Designing a nanobody against a RelE/StbE toxin

An arginine on one strand of the target, a RelE/StbE replicon stabilization toxin from Methanosarcinaceae, is the landmark of this site. The starting nanobody meets it with both backbone hydrogen bonds and side-chain packing.

The target sequence: MKRVSVRLTPEADEVYEYLISKASYSKQEETILNAFHQKVELIKNDVHYGNPIAKRLIPSEYKSKYGVKNLFRVELPSFWRMLYTLTNGNPDVETLVIVLDITDHKKYDKIFGYKK

The starting nanobody: EVQLVESGGGLVQAGGSLRLSCAASGFTSGIKDMDWYRQAPGKQRVVVASILGVVITDYSNSVKGRFTISRDNAKNTVYLQMNSLKPEDTAVYYCAAYNTDNPFGREPDYWGQGTQVTVSS

Co-folded model of the target and the binder:
Amino acid sequence: MKRVSVRLTPEADEVYEYLISKASYSKQEETILNAFHQKVELIKNDVHYGNPIAKRLIPSEYKSKYGVKNLFRVELPSFWRMLYTLTNGNPDVETLVIVLDITDHKKYDKIFGYKK
Amino acid sequence: EVQLVESGGGLVQAGGSLRLSCAASGFTSGIKDMDWYRQAPGKQRVVVASILGVVITDYSNSVKGRFTISRDNAKNTVYLQMNSLKPEDTAVYYCAAYNTDNPFGREPDYWGQGTQVTVSS
Repeated sequence: MKRVSVRLTPEADEVYEYLISKASYSKQEETILNAFHQKVELIKNDVHYGNPIAKRLIPSEYKSKYGVKNLFRVELPSFWRMLYTLTNGNPDVETLVIVLDITDHKKYDKIFGYKK
Repeated sequence: EVQLVESGGGLVQAGGSLRLSCAASGFTSGIKDMDWYRQAPGKQRVVVASILGVVITDYSNSVKGRFTISRDNAKNTVYLQMNSLKPEDTAVYYCAAYNTDNPFGREPDYWGQGTQVTVSS
């Protein structure tokens, strides 16, 4: 069975740090943070846990900045979402899960160009 | 600049326990993928445990159930609690970290000097 490693882009890490900083003072951010942790564990047990995003719908920024070739979405509380991609690691780490964004629905719509 | 310093290694009898520490300077309290690696005599360096944040952990099959990785963000320190030690756990143990600016990197960007663990039968 392959080892799975999870990493965050700087963009996702910034939001993760925000959630950590607010969790002791905000029930909403605490709930989102706890759900993020639970979903990461689910993804580590089945890297295809998230909902696949059609390749034609992958945001151009992800393709140009990170060379993303596949994309998955996971629902979080309060209409937040996490977005991740799968890639190969070194021989000892067979699968990398790269969390690209952790976002509310407004930022999610901006990322995918759903603004009206 | 991240600097990692391991401590806590030593000689212990089989069945015993040790706790390794990895003190980081320049290490942020946020999410970094932190690993413990080990290198047995004549063998390649291999990962044994990883931690993301404070609760997301992973272990190699050879140490699962016996080793526990943890982090104390207040002390900027990562630990490896090693229980039920076996002679095959004898190795130099290294802590390692990845640069968040390159999350797609295949290998850790920062390494400690290593600490020797010797388990006698």

That arginine is target Arg7. Numbering runs sequentially along each chain, without an antibody scheme. Every structure and binding effect here is computed rather than measured. Each mutation is made in the nanobody and judged against the parent sequence, meaning the best design so far.

1. Ser50 in CDR2 hydrogen-bonds to target Arg3. Does binding survive Ser50Pro intact? Prediction: No, it weakens greatly. The variant has no reliable placement on the target. Proline removes the hydroxyl and constrains the backbone, and either change could be responsible.

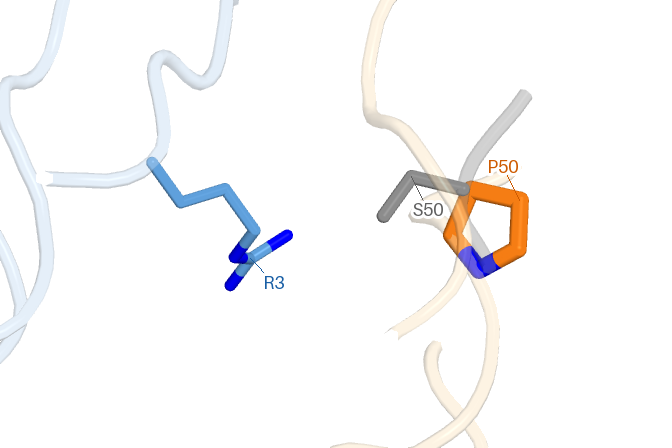
Ser50Pro beside target Arg3, with the old side chain in gray, the new one in orange and target residues in blue. Dashes in these pictures mark polar contacts in a single prediction; the text follows the consensus of the predictions, so the two can differ.

2. Ser29 in CDR1 has no lasting contact with the target. Should we expect Ser29Asn to keep, gain or lose binding? Prediction: Likely to keep it. Asparagine also finds no steady partner, which probably explains the indifference. The parent sequence retains serine.

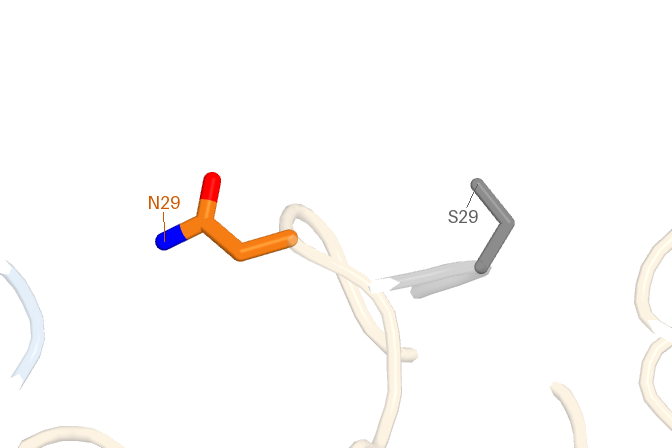
Ser29Asn, with the old binder laid onto the new pose and no target residue near enough to draw.

3. Gly30, next along CDR1, also lacks a steady contact. Is complex formation favoured or disfavoured by Gly30Asp? Prediction: Neither; formation is essentially unaffected. The added carboxylate engages nothing consistently, and the mutation is not carried forward.

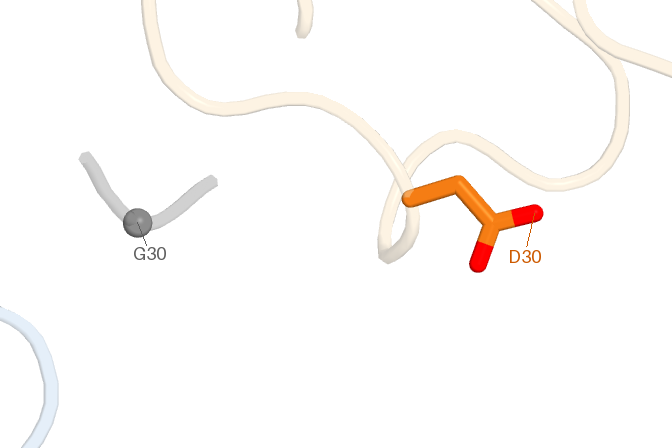
Gly30Asp, with the old binder overlaid on the new pose and no target residue within drawing range.

4. Phe104 in CDR3 rests against target Tyr66, Thr85, Thr87 and Ile98. Does binding come through Phe104Leu intact? Prediction: No, it weakens sharply. No dependable bound arrangement emerges. Leucine is also hydrophobic, so this patch seems to need the breadth of a flat ring.

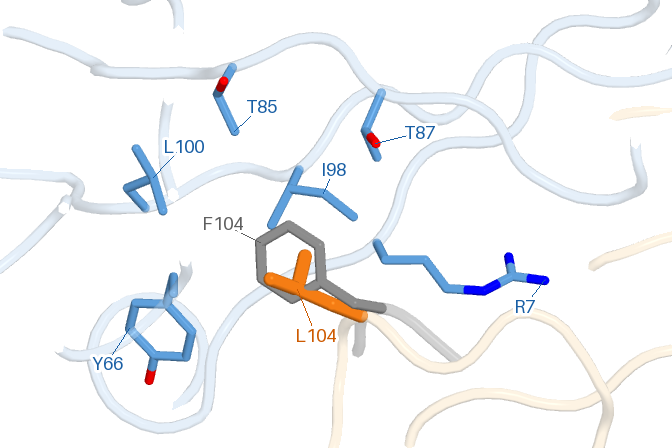
Phe104Leu among target Arg7, Tyr66, Thr85, Thr87, Ile98 and Leu100.

5. Thr57 in CDR2 makes a backbone hydrogen bond to target Lys44. Would you expect Thr57Trp to keep, gain or lose binding? Prediction: Likely to lose binding. The nanobody's position becomes uncertain. Tryptophan has the same backbone groups, but its bulk may prevent the approach that the bond requires.

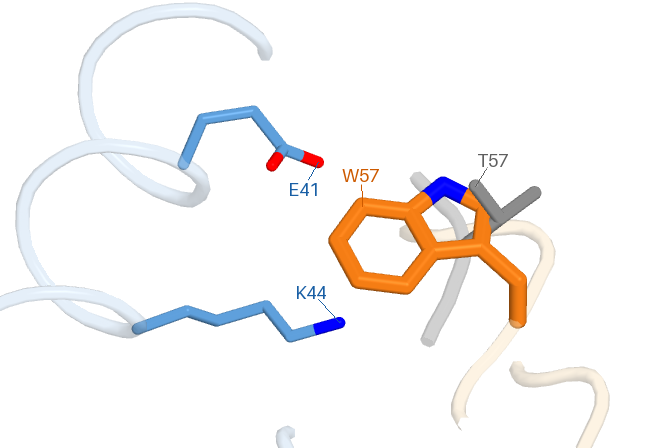
Thr57Trp near target Glu41 and Lys44.

6. Ile56 in CDR2 lies against His37 and Val40 on a target helix. Is complex formation favoured or disfavoured by Ile56Lys? Prediction: Disfavoured. The variant cannot be placed with confidence. A flexible, charged side chain is probably a poor substitute on this largely nonpolar surface.

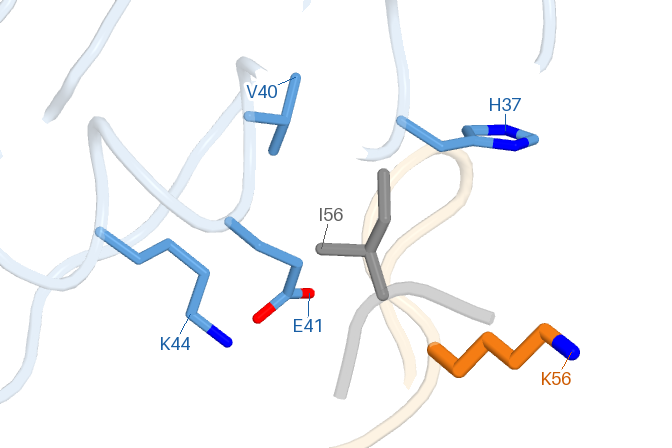
Ile56Lys with target His37, Val40, Glu41 and Lys44.

7. Asp33 in CDR1 leans on target Arg7. Does binding survive Asp33Ser intact? Prediction: Yes, and it improves. Serine only grazes target Val6, while nanobody Thr100 gains contact with target Pro10. The aspartate forms no salt bridge with the arginine, so a smaller, neutral group may avoid the cost of burying a poorly paired charge. Ser33 enters the parent sequence.

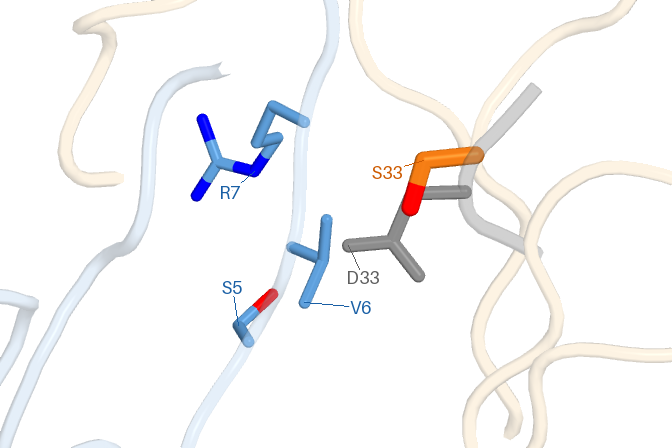
Asp33Ser beside target Ser5, Val6 and Arg7.

8. Return to Phe104, seated on target Tyr66, Thr85, Thr87 and Ile98. Is Phe104Ile expected to keep, gain or lose binding? Prediction: Likely to lose binding. Isoleucine retains only Ile98 from that patch. Nanobody Pro103 now reaches target Tyr66, and nanobody Arg106 reaches target Gly89, but these contacts apparently cannot replace the ring's coverage.

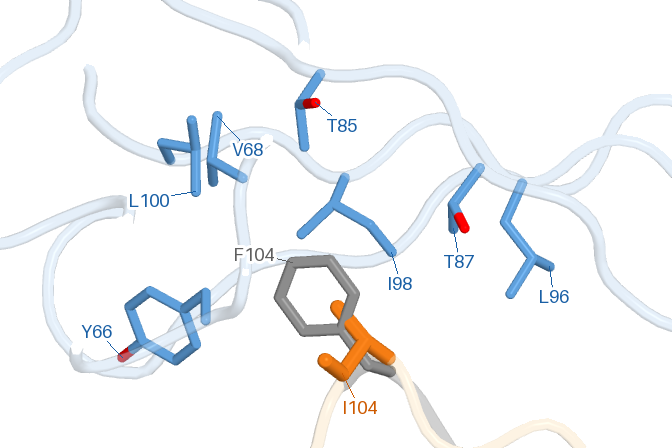
Phe104Ile among target Tyr66, Val68, Thr85, Thr87, Leu96, Ile98 and Leu100.

9. Asp58 in CDR2 forms a salt bridge with target Arg3 and touches target Lys44. Does Asp58Ile favour or disfavour the complex? Prediction: It strongly disfavours it. No trustworthy pose remains. Isoleucine cannot pair with arginine, and the missing negative charge in these basic surroundings is the likely cause.

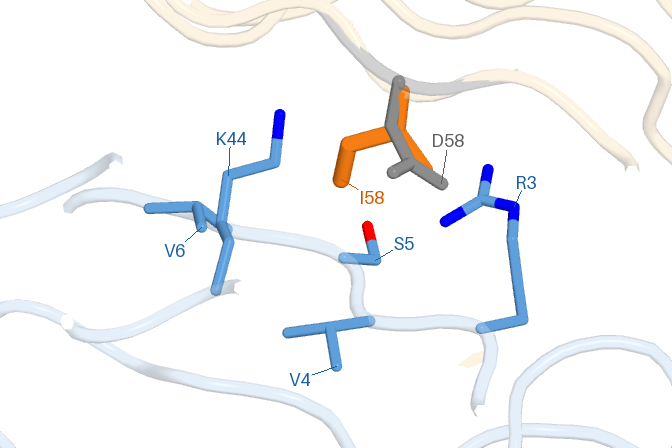
Asp58Ile, laid onto the earlier design's pose, with target Arg3, Val4, Ser5, Val6 and Lys44.

10. Tyr98 in CDR3 sits against target Arg7. Does binding survive Tyr98Phe intact? Prediction: Yes, essentially intact. Phenylalanine keeps that contact, suggesting that the ring does the work. Nanobody Arg106 gains target Gly89 as a partner, while nanobody Thr100 loses its packing against target Pro10. The parent sequence keeps tyrosine.

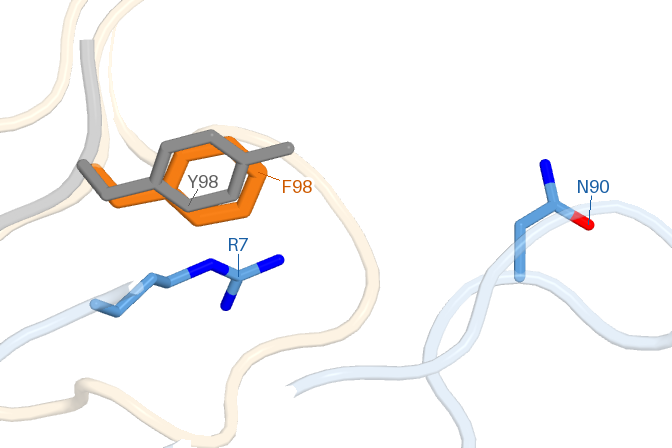
Tyr98Phe with target Arg7 and Asn90.

11. Gly105 in CDR3 makes a backbone hydrogen bond to target Arg7. Should Gly105Ala keep, gain or lose binding? Prediction: Likely to gain binding. The bond persists, and nanobody Arg106 settles against target Gly89. Alanine finds no new partner itself, but it permits fewer backbone conformations and may steady the loop in its bound shape. Ala105 is carried forward.

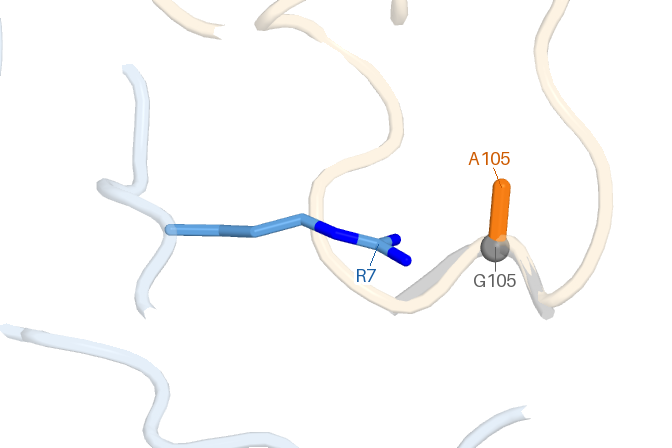
Gly105Ala beside target Arg7.

12. Pro103 in CDR3 also hydrogen-bonds to target Arg7 through its backbone, and it touches target Thr9. Is complex formation favoured or disfavoured by Pro103Ile? Prediction: Disfavoured. Isoleucine preserves both interactions and adds target Leu8 and Ile98, so the contacts do not explain the loss. Perhaps the loop depends on proline's rigidity.

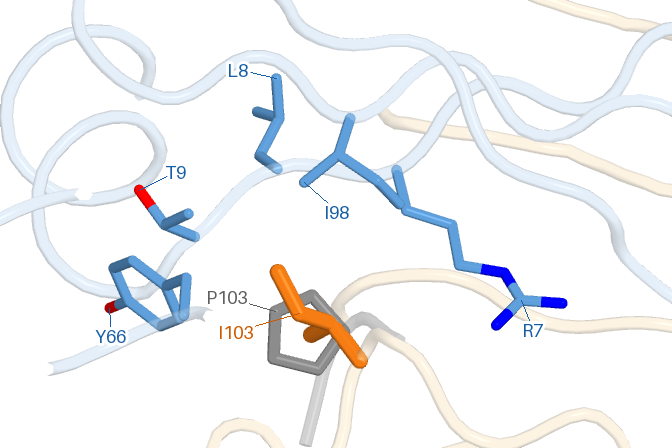
Pro103Ile with target Arg7, Leu8, Thr9, Tyr66 and Ile98.

13. Thr100 in CDR3 brushes target Leu8, Thr9, Pro10 and Asp13. Does binding come through Thr100Ile intact? Prediction: Yes, and it improves greatly. Isoleucine fits closely against those same residues, probably because a larger nonpolar group better fills the space where the target's strand gives way to helix. Nanobody Lys32 gains a salt bridge to target Asp13 and contact with target Tyr16, and nanobody Arg106 meets target Pro91. Nanobody Tyr98 loses a hydrogen bond to target Arg7. Ile100 joins the parent sequence.

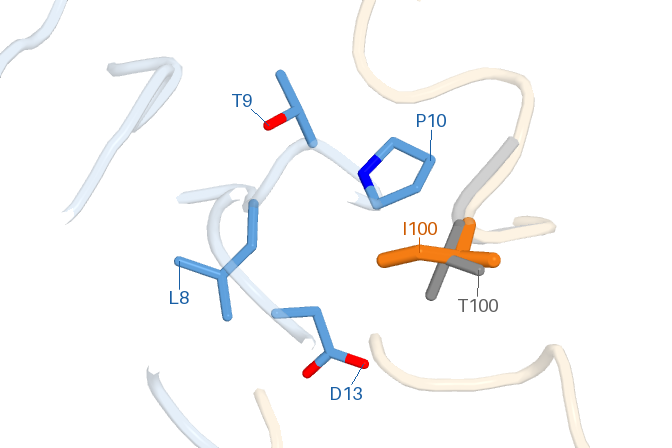
Thr100Ile with target Leu8, Thr9, Pro10 and Asp13.

14. Tyr98 still rests on target Arg7. In this newer parent sequence, would you expect Tyr98Phe to keep, gain or lose binding? Prediction: Likely to keep it. The ring stays against the arginine, and nanobody Arg106 adds a hydrogen bond to the backbone of target Asn88. The hydroxyl again looks dispensable, though tyrosine is retained.

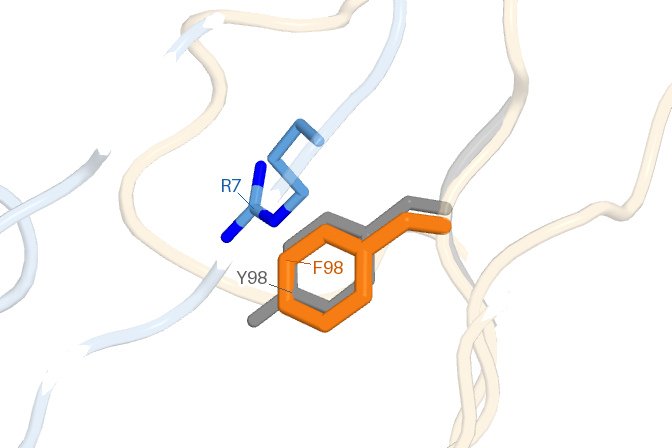
Tyr98Phe beside target Arg7.

15. Consider again the Phe104 ring, against target Tyr66, Thr85, Thr87 and Ile98. Is the complex favoured or disfavoured by Phe104Tyr? Prediction: Strongly disfavoured. Tyrosine hydrogen-bonds to the backbone of target Tyr66 and keeps the patch except for Thr85. Nanobody Lys32 shifts its packing from target Tyr16 to Glu17, and nanobody Leu52 loses target Arg7. Accommodating the hydroxyl may cost more in fit and lost hydration than the new bond repays.

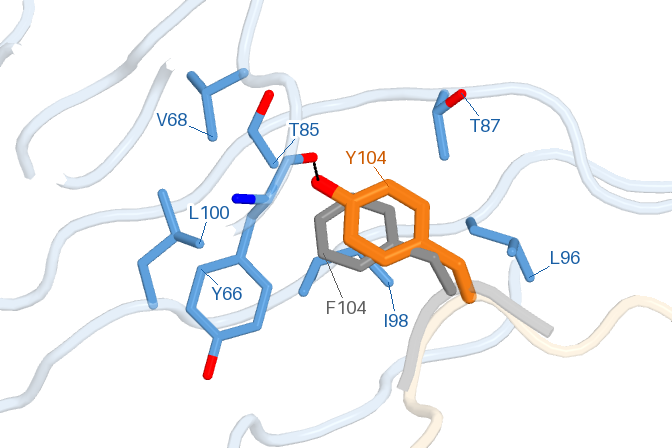
Phe104Tyr among target Tyr66, Val68, Thr85, Thr87, Leu96, Ile98 and Leu100.

16. Asp101 in CDR3 just skims target Pro10. Does binding survive Asp101Glu intact? Prediction: Yes, it is about the same. Glutamate is equally peripheral, which may be why the extra length matters little. Nanobody Arg106 trades target Pro91 for contact with target Asn88, including a hydrogen bond to its backbone. Aspartate stays.

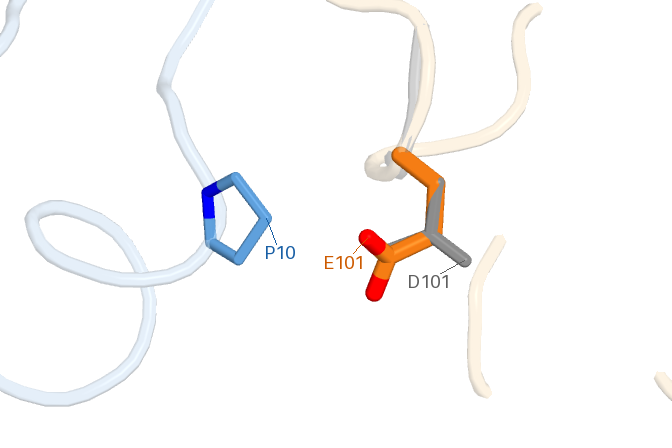
Asp101Glu near target Pro10.

17. Ser33 now lightly touches target Val6 and Arg7. Is Ser33Gly expected to keep, gain or lose binding? Prediction: Likely to lose binding. Glycine holds no steady contact and may loosen CDR1. Taken with the aspartate result, this suggests a space suited to a small, neutral side chain.

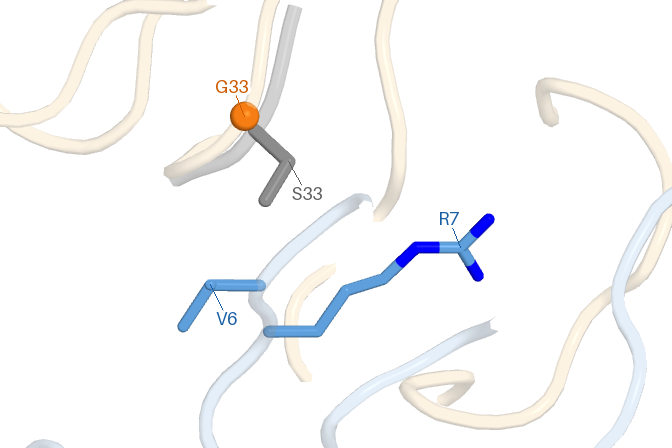
Ser33Gly beside target Val6 and Arg7.

18. Pro103 has its backbone bond to target Arg7 and its contact with target Thr9. Is complex formation favoured or disfavoured by Pro103Ala? Prediction: Disfavoured. Alanine keeps the bond but loses Thr9. Since isoleucine keeps Thr9 and also fares worse, proline's control of loop shape is the likelier common explanation.

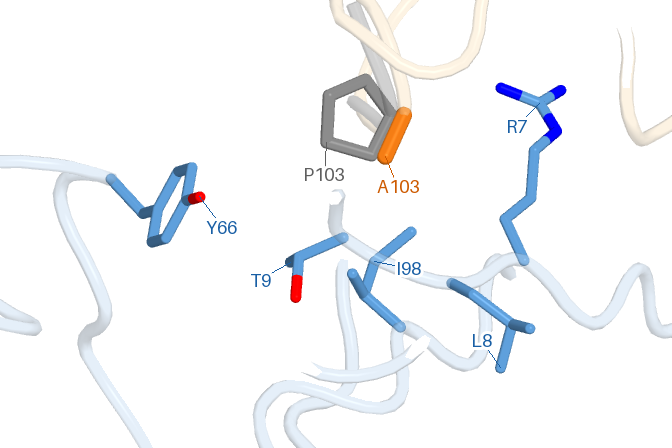
Pro103Ala with target Arg7, Leu8, Thr9, Tyr66 and Ile98.

The best design overall is Asp33Ser+Thr100Ile+Gly105Ala, predicted to bind far better than the starting nanobody, with a confidently modelled interface.

Its sequence: EVQLVESGGGLVQAGGSLRLSCAASGFTSGIKSMDWYRQAPGKQRVVVASILGVVITDYSNSVKGRFTISRDNAKNTVYLQMNSLKPEDTAVYYCAAYNIDNPFAREPDYWGQGTQVTVSS

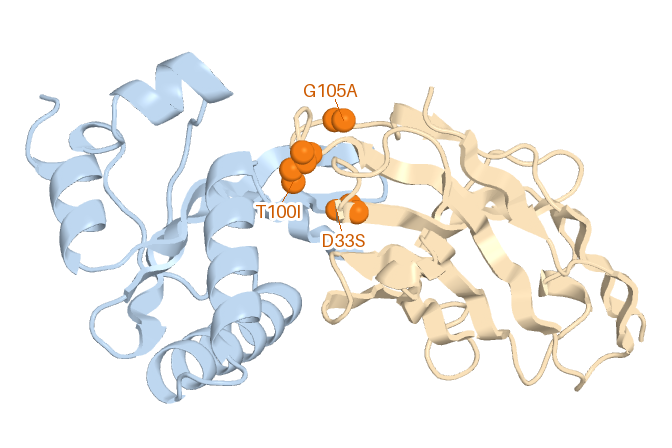
The whole final complex, with the target in pale blue, the nanobody in pale orange and the side chains that differ from the start as orange spheres.

What, then, does this target want from a binder? Around target Arg7, the predictions favour a restrained CDR3, with Pro103 and Ala105 supplying backbone hydrogen bonds and either tyrosine or phenylalanine at position 98. At nearby nanobody position 33, they prefer serine to aspartate or glycine. They favour phenylalanine at 104 for the patch around target Tyr66 and Ile98, and nonpolar isoleucine at 100 against target Leu8, Thr9, Pro10 and Asp13. In the final model, nanobody Lys32 also pairs with target Asp13 and Glu17.

In CDR2, the predictions favour keeping polar Ser50 and acidic Asp58 for target Arg3, hydrophobic Ile56 for target His37 and Val40, and compact Thr57 beside target Lys44, although each preference rests on a single substitution. The changes tried at nanobody positions 29, 30 and 101 make little computed difference. The predictions argue against proline at 50, lysine at 56, tryptophan at 57, isoleucine at 58, and replacing Pro103 or Phe104, even when the replacement offers a new contact.